Side-chain chemistry of a minibinder against a PilT domain protein

The site on the PilT protein domain protein from Nostocales posed a problem of mixed chemistry. It combined a loop bearing proline and isoleucine, a helix presenting lysine and arginine, and a polar stretch of asparagine and aspartate residues. Covering nonpolar groups is generally favorable, whereas stripping water from polar ones is costly unless new partners replace it.

Target sequence: MTVRFLLDSNIISEPSRPIPNTQVLDQLNRYRSEVAVASLVVHEILYGCWRLPLSKRKDSLWKYIQDSVLDLPVLDYDLNAAKWHAQERDRLSKIGKTPAFIDGQIASIAFCNDLILVTNNVADFHDFEDLVIENWFTIS

Starting minibinder sequence: PSFMEQMRQFYLRDKELNRQIEETWGGKRWKELMDELGDVQWQAAERVEEYLLKEFGIDDLDIALILLNQLDAYFDANQ

The two are predicted to dock like this:
Amino acid sequence: MTVRFLLDSNIISEPSRPIPNTQVLDQLNRYRSEVAVASLVVHEILYGCWRLPLSKRKDSLWKYIQDSVLDLPVLDYDLNAAKWHAQERDRLSKIGKTPAFIDGQIASIAFCNDLILVTNNVADFHDFEDLVIENWFTIS
Amino acid sequence: PSFMEQMRQFYLRDKELNRQIEETWGGKRWKELMDELGDVQWQAAERVEEYLLKEFGIDDLDIALILLNQLDAYFDANQ
Repeated sequence: MTVRFLLDSNIISEPSRPIPNTQVLDQLNRYRSEVAVASLVVHEILYGCWRLPLSKRKDSLWKYIQDSVLDLPVLDYDLNAAKWHAQERDRLSKIGKTPAFIDGQIASIAFCNDLILVTNNVADFHDFEDLVIENWFTIS
Repeated sequence: PSFMEQMRQFYLRDKELNRQIEETWGGKRWKELMDELGDVQWQAAERVEEYLLKEFGIDDLDIALILLNQLDAYFDANQ
């Protein structure tokens, strides 16, 4: 199976919520063997979990991470991503649109691996050149 | 307030937050809105757990989440 999609943290976190968006759940199930996450998104999810106080919420999130998130292909911010990112960040900064650094990292991983970035935060990514974006919270 | 009225208040807040999330396209307020939605939903889940434990002696998160989602569907149908 070929990975086609890179999931942002908000997409991969949705199944752990008490009332998840059913469109996101449907897409995650439909493409379950075609998705990957960035290592920096795994960090974000793990850190968010460990910061929670002892609770049923924490236990539920930890179980979801162990059962679903950690089994996904994990992609790294590597040299190719860094090279593209540096060039894009320079271009965007010169027109007053410098992205958050972490958003640039996610975008560069998606671009350099020929992946569709899946996010509900489309506005933060639309200025990256040639980046293909989908929002699974809203299906056209 | 009654259990049902409290759940209606959580439902209304949930729908308003979802509307704001869809309308903002993320931006810097996106993360704050998603965090607040998570808090509202877990407070609602906790209220359902409290209700089930008090009224029926049920202490099971999965059952509470099933009821929570049924209440959400009920309020959707009765807007």

All structures were modeled, so every effect on binding is a prediction rather than a measurement. Each variant of the 79-residue binder was made from, and compared with, the best design so far, termed the baseline.

(1) L37I made predicted binding far weaker. Binder L37, in helix 2, had only grazed target R17, and the variant could not be placed reliably. So slight a contact did not explain the loss, although β-branched isoleucine may have suited the helix less well.

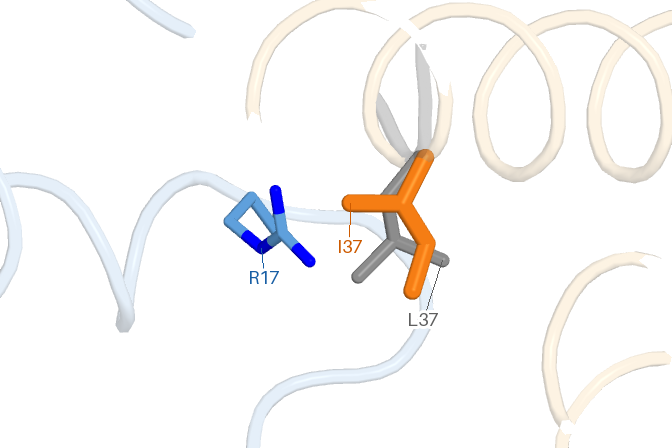
L37I overlaid on the earlier pose near target R17, with the old side chain gray, the new one orange and target residues blue, as in all close-ups. Here and below, any dashes link polar atoms that lie close in one sampled model; a bond that most other predictions lack is treated as absent in the text.

(2) According to the prediction, G27S, L65E and L68F together made the binder far worse at holding the target. Loop residue G27 had lacked a steady contact, while L65 and L68 in helix 3 had rested against target P18 and I19, respectively. No dependable pose emerged. Burying a carboxylate against proline was a plausible cost, but no mutation was isolated.

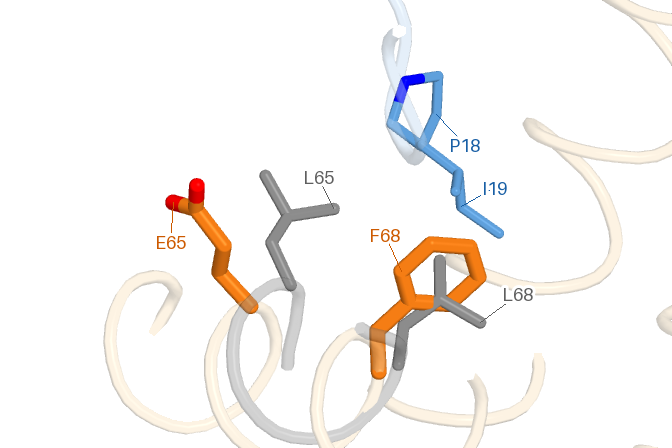
L65E and L68F overlaid on the earlier pose, with target P18 and I19.

(3) The computed outcome of D72V for engagement of the target was an improvement. In helix 3, D72 had lain against target I19. Valine touched that residue only lightly, but binder F10 now packed against it. Removing a charge beside a hydrophobic side chain probably helped, and this variant became the baseline.

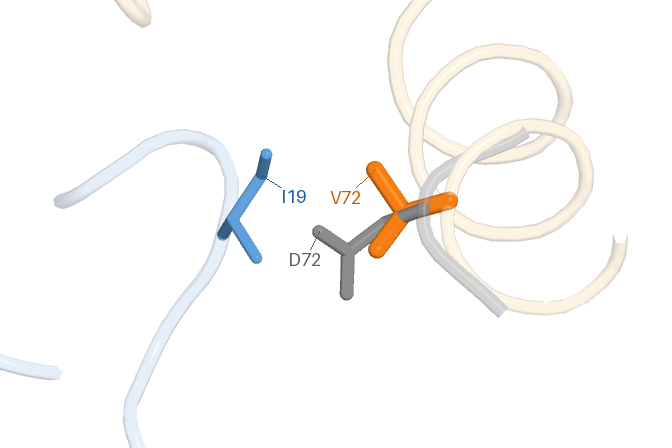
D72V beside target I19.

(4) The Q41M mutation severely compromised predicted affinity. Q41, in helix 2, had contacted target P18 and I19, and the methionine variant had no reliable placement. In the starting design, glutamine had also hydrogen-bonded to the I19 backbone, suggesting a role for its amide, although the baseline model lacked that bond.

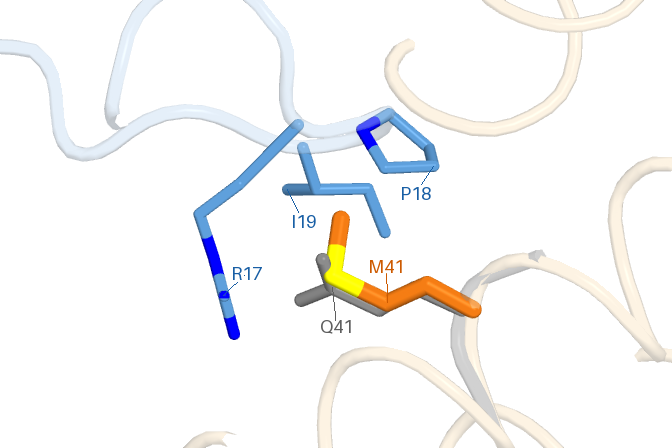
Q41M superposed on the earlier pose, with target R17, P18 and I19.

(5) Introduced into the binder, E49W gave a modeled affinity that was greatly reduced. E49, in helix 2, had lain alongside target K56 and formed a salt bridge with it. The variant's pose was uncertain, but a bulky, neutral indole could not have supplied the same charge pairing.

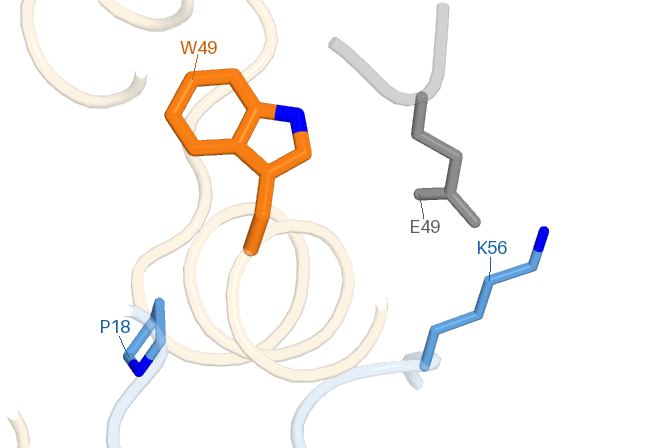
E49W superposed on the earlier pose, with target P18 and K56.

(6) Given Q41Y, the binder was expected to bind the target far worse. The glutamine's contacts with target P18 and I19 gave way to an unresolved pose. Since both flexible methionine and hydroxyl-bearing tyrosine fared badly, the position appeared to need glutamine's particular shape and polarity.

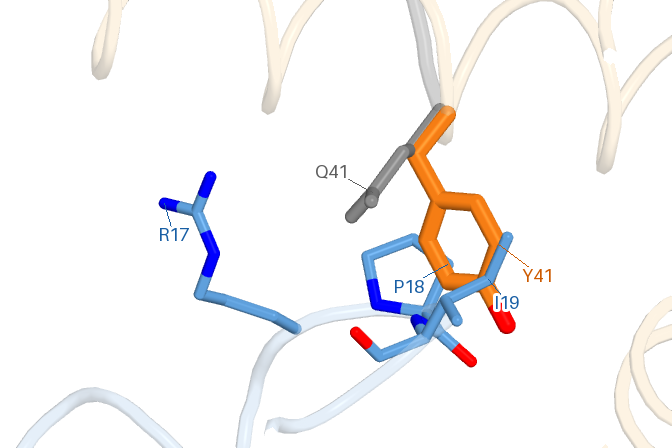
Q41Y overlaid on the earlier pose, with target R17, P18 and I19.

(7) F10M made predicted binding little different. This helix 1 position lost its contact with target I19, while binder V72 settled against I19 and binder A45 against target P18. These contacts may have compensated, and the baseline kept F10.

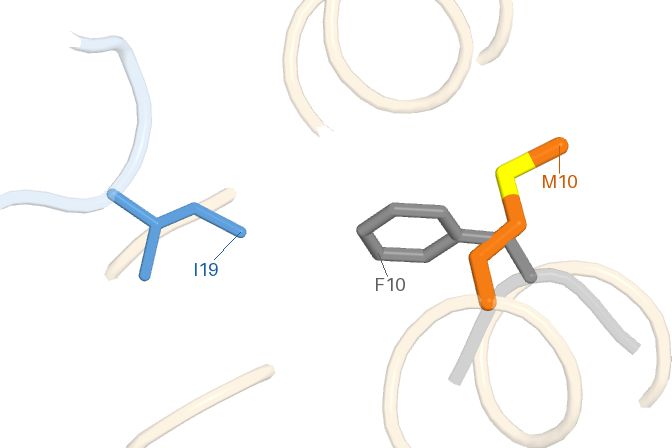
F10M near target I19.

(8) According to the prediction, A45G left the binder much less able to hold the target. A45, in helix 2, had made no steady contact in the baseline, and the variant could not be positioned with confidence, so contacts offered no explanation. Glycine may have destabilized the helix or left a gap near target P18.

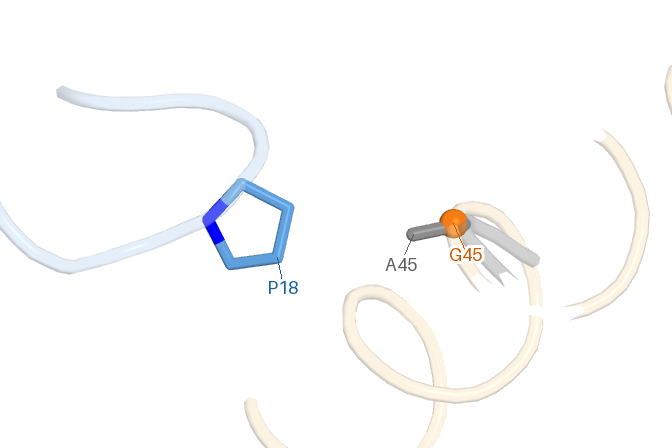
A45G overlaid on the earlier pose, with target P18.

(9) The modeled outcome of W42M was a large loss of engagement. The helix 2 tryptophan had spanned target P18 and R57, joining the nonpolar loop to the basic helix. Methionine yielded no trustworthy pose, perhaps because its narrow chain could not replace the broad indole face.

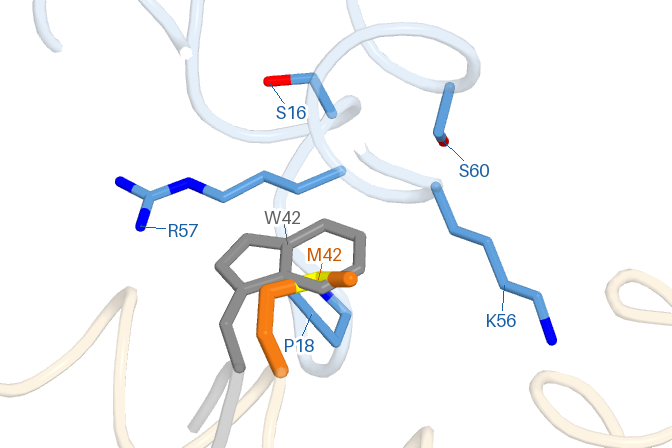
W42M with target S16, P18, K56, R57 and S60.

(10) The W25E mutation boosted predicted affinity. The loop tryptophan had leaned on target F137 and T138, whereas glutamate lightly brushed target N121, A123 and D124. Binder G27 gained a backbone hydrogen bond to target D124, so the benefit may have come from repositioning the loop. W25E was carried forward.

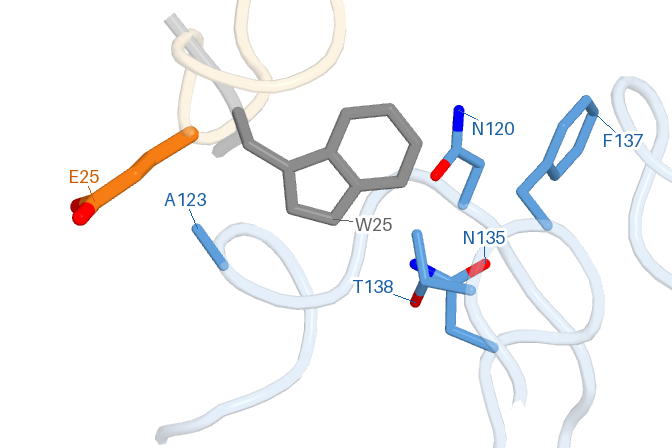
W25E with target N120, A123, N135, F137 and T138.

(11) Introduced together, W30Y, W42I and L65F gave a computed affinity that was severely compromised. In helix 2, Y30 kept tryptophan's contacts with target N120 and N121 and hydrogen-bonded to N120, but lost target N10. I42 still met target P18 and R57, and F65 still met P18. Binder L61 gained contact with R57, but binder D39 lost its salt bridge to that arginine, and E49 no longer lay against target K56. A poorer fit at the basic helix seemed likely, though no single mutation could be blamed.

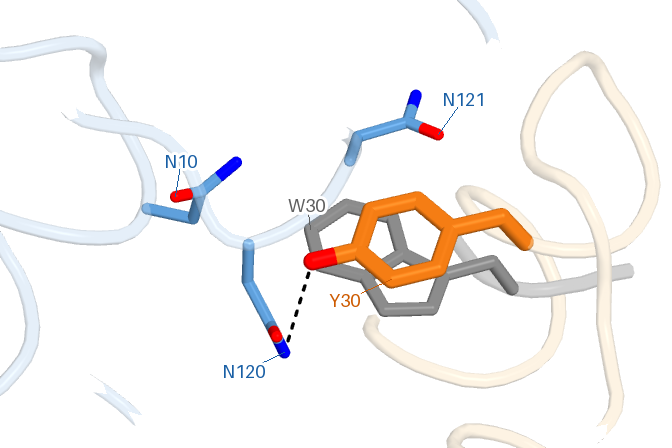
W30Y with target N10, N120 and N121.

(12) With M34Y, W42L and N69I, the binder was expected to bind worse. In helix 2, M34 had only skimmed target R17, whereas tyrosine contacted target N10, R17 and F137, with a hydrogen bond to target E14 and a backbone one to R17. However, L42 kept target R57 without P18, I69 in helix 3 lost asparagine's hydrogen bond to the P18 backbone, and the binder's D39 salt bridge disappeared. Binder G27 switched its backbone bond from target D124 to N121, and binder W30 exchanged N121 for F137. The losses apparently outweighed the new contacts.

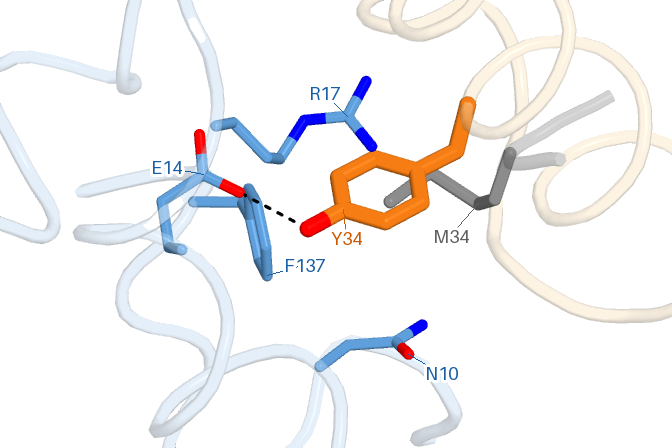
M34Y with target N10, E14, R17 and F137.

(13) W42D made modeled binding far weaker. Aspartate replaced the packing against target P18 and R57 with a salt bridge to R57, and the pose shifted. Binder D39 lost its own bridge to that arginine, F10 left target I19, and G27 lost its bond to target D124. Charge pairing seemed a poor substitute for the large ring.

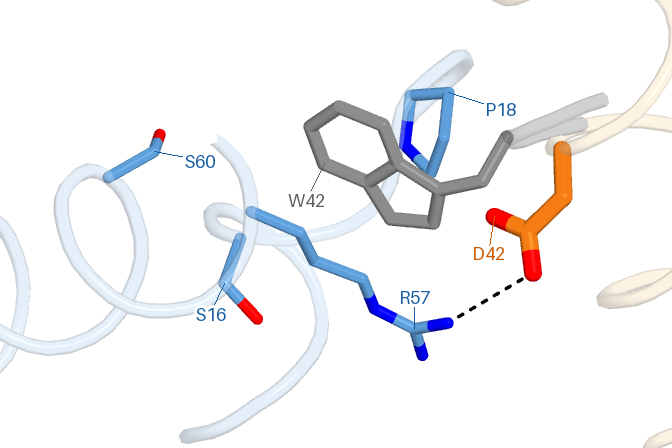
W42D with target S16, P18, R57 and S60.

(14) According to the prediction, W30K made the binder better at holding the target. Tryptophan had covered target N10, N120 and N121. Lysine lay along N120 and hydrogen-bonded to its side chain and backbone, while binder M34 gained contact with target F137. A flexible hydrogen-bond donor probably suited this polar patch, and W30K joined the baseline.

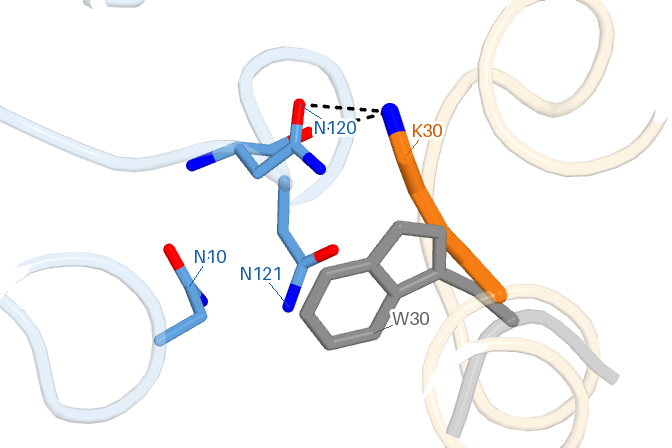
W30K with target N10, N120 and N121.

(15) The computed outcome of L61M was essentially no change in engagement. Either side chain at this helix 3 position rested against target K56, presumably along its hydrocarbon portion. Binder Q41 regained its hydrogen bond to the target I19 backbone without evident benefit, and L61 was retained.

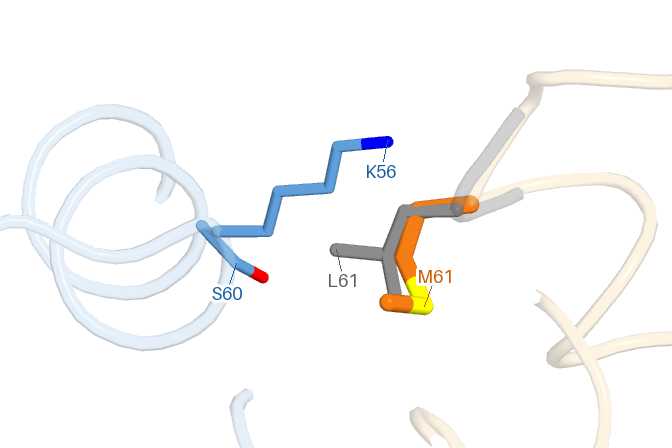
L61M with target K56 and S60.

(16) The D14I, A45V and A64Y mutations together boosted predicted affinity. Neither alanine had made a steady contact, but V45 in helix 2 now reached target P18, and Y64 in helix 3 reached target K56. Position 14, in helix 1, remained at the fringe of target I19. Binder Q41 gained its bond to the I19 backbone, while F10 lost contact with that residue. The larger side chains plausibly filled gaps, though their contributions were not separated. All three were carried forward.

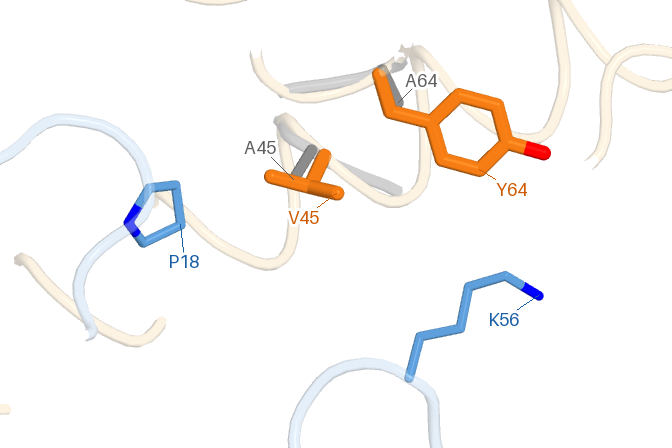
A45V and A64Y with target P18 and K56.

(17) Introduced into the binder, G26D, L61V and L67F gave a predicted affinity that was roughly conserved. Loop position 26 lost its glancing contacts with target N121, A123 and D124. In helix 3, V61 still met target K56, and position 67 remained without a steady partner. Binder W42 also reached K56. The combination appeared tolerated but was not adopted.

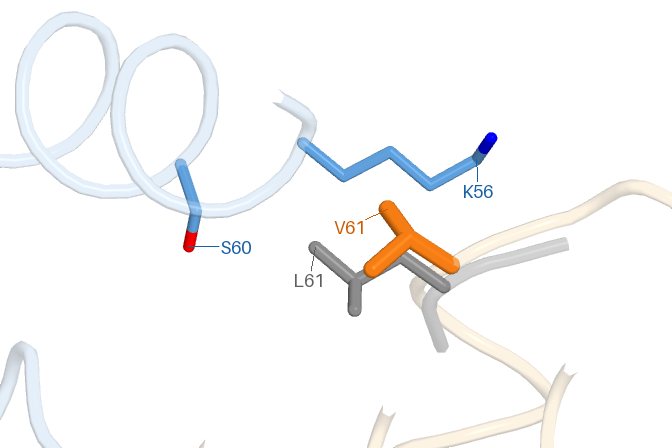
L61V with target K56 and S60.

The best design carried D14I, W25E, W30K, A45V, A64Y and D72V. Its interface was modeled with confidence, and it was predicted to bind far better than the starting design.

Final sequence: PSFMEQMRQFYLRIKELNRQIEETEGGKRKKELMDELGDVQWQAVERVEEYLLKEFGIDDLDIYLILLNQLVAYFDANQ

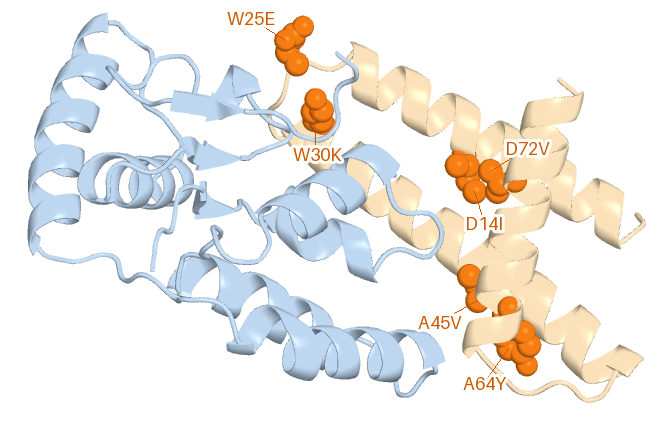
The final complex, with the target pale blue, the binder pale orange and side chains that differ from the start shown as orange spheres.

Overall, the predictions favored a binder that surrounded target P18 and I19 with nonpolar side chains (V45, L65, L68 and V72), while the amides of Q41 and N69 bonded to that loop's backbone. At the basic helix, they favored tryptophan at binder position 42, spanning target P18 and R57, with D39 paired to R57. Target K56 was met by the binder's acidic E49 and D59 and flanked by Y64 and a fairly interchangeable hydrophobic residue at 61. The polar patch was better served by binder K30 and E25 than by tryptophans, with K30 bonding to target N120, G27 to target D124, and M34 lying against target N10, N120 and F137. The predictions argued against replacing binder Q41, W42 or E49, against isoleucine at 37 or glycine at 45, and, less directly, against acidic side chains facing the target's nonpolar loop.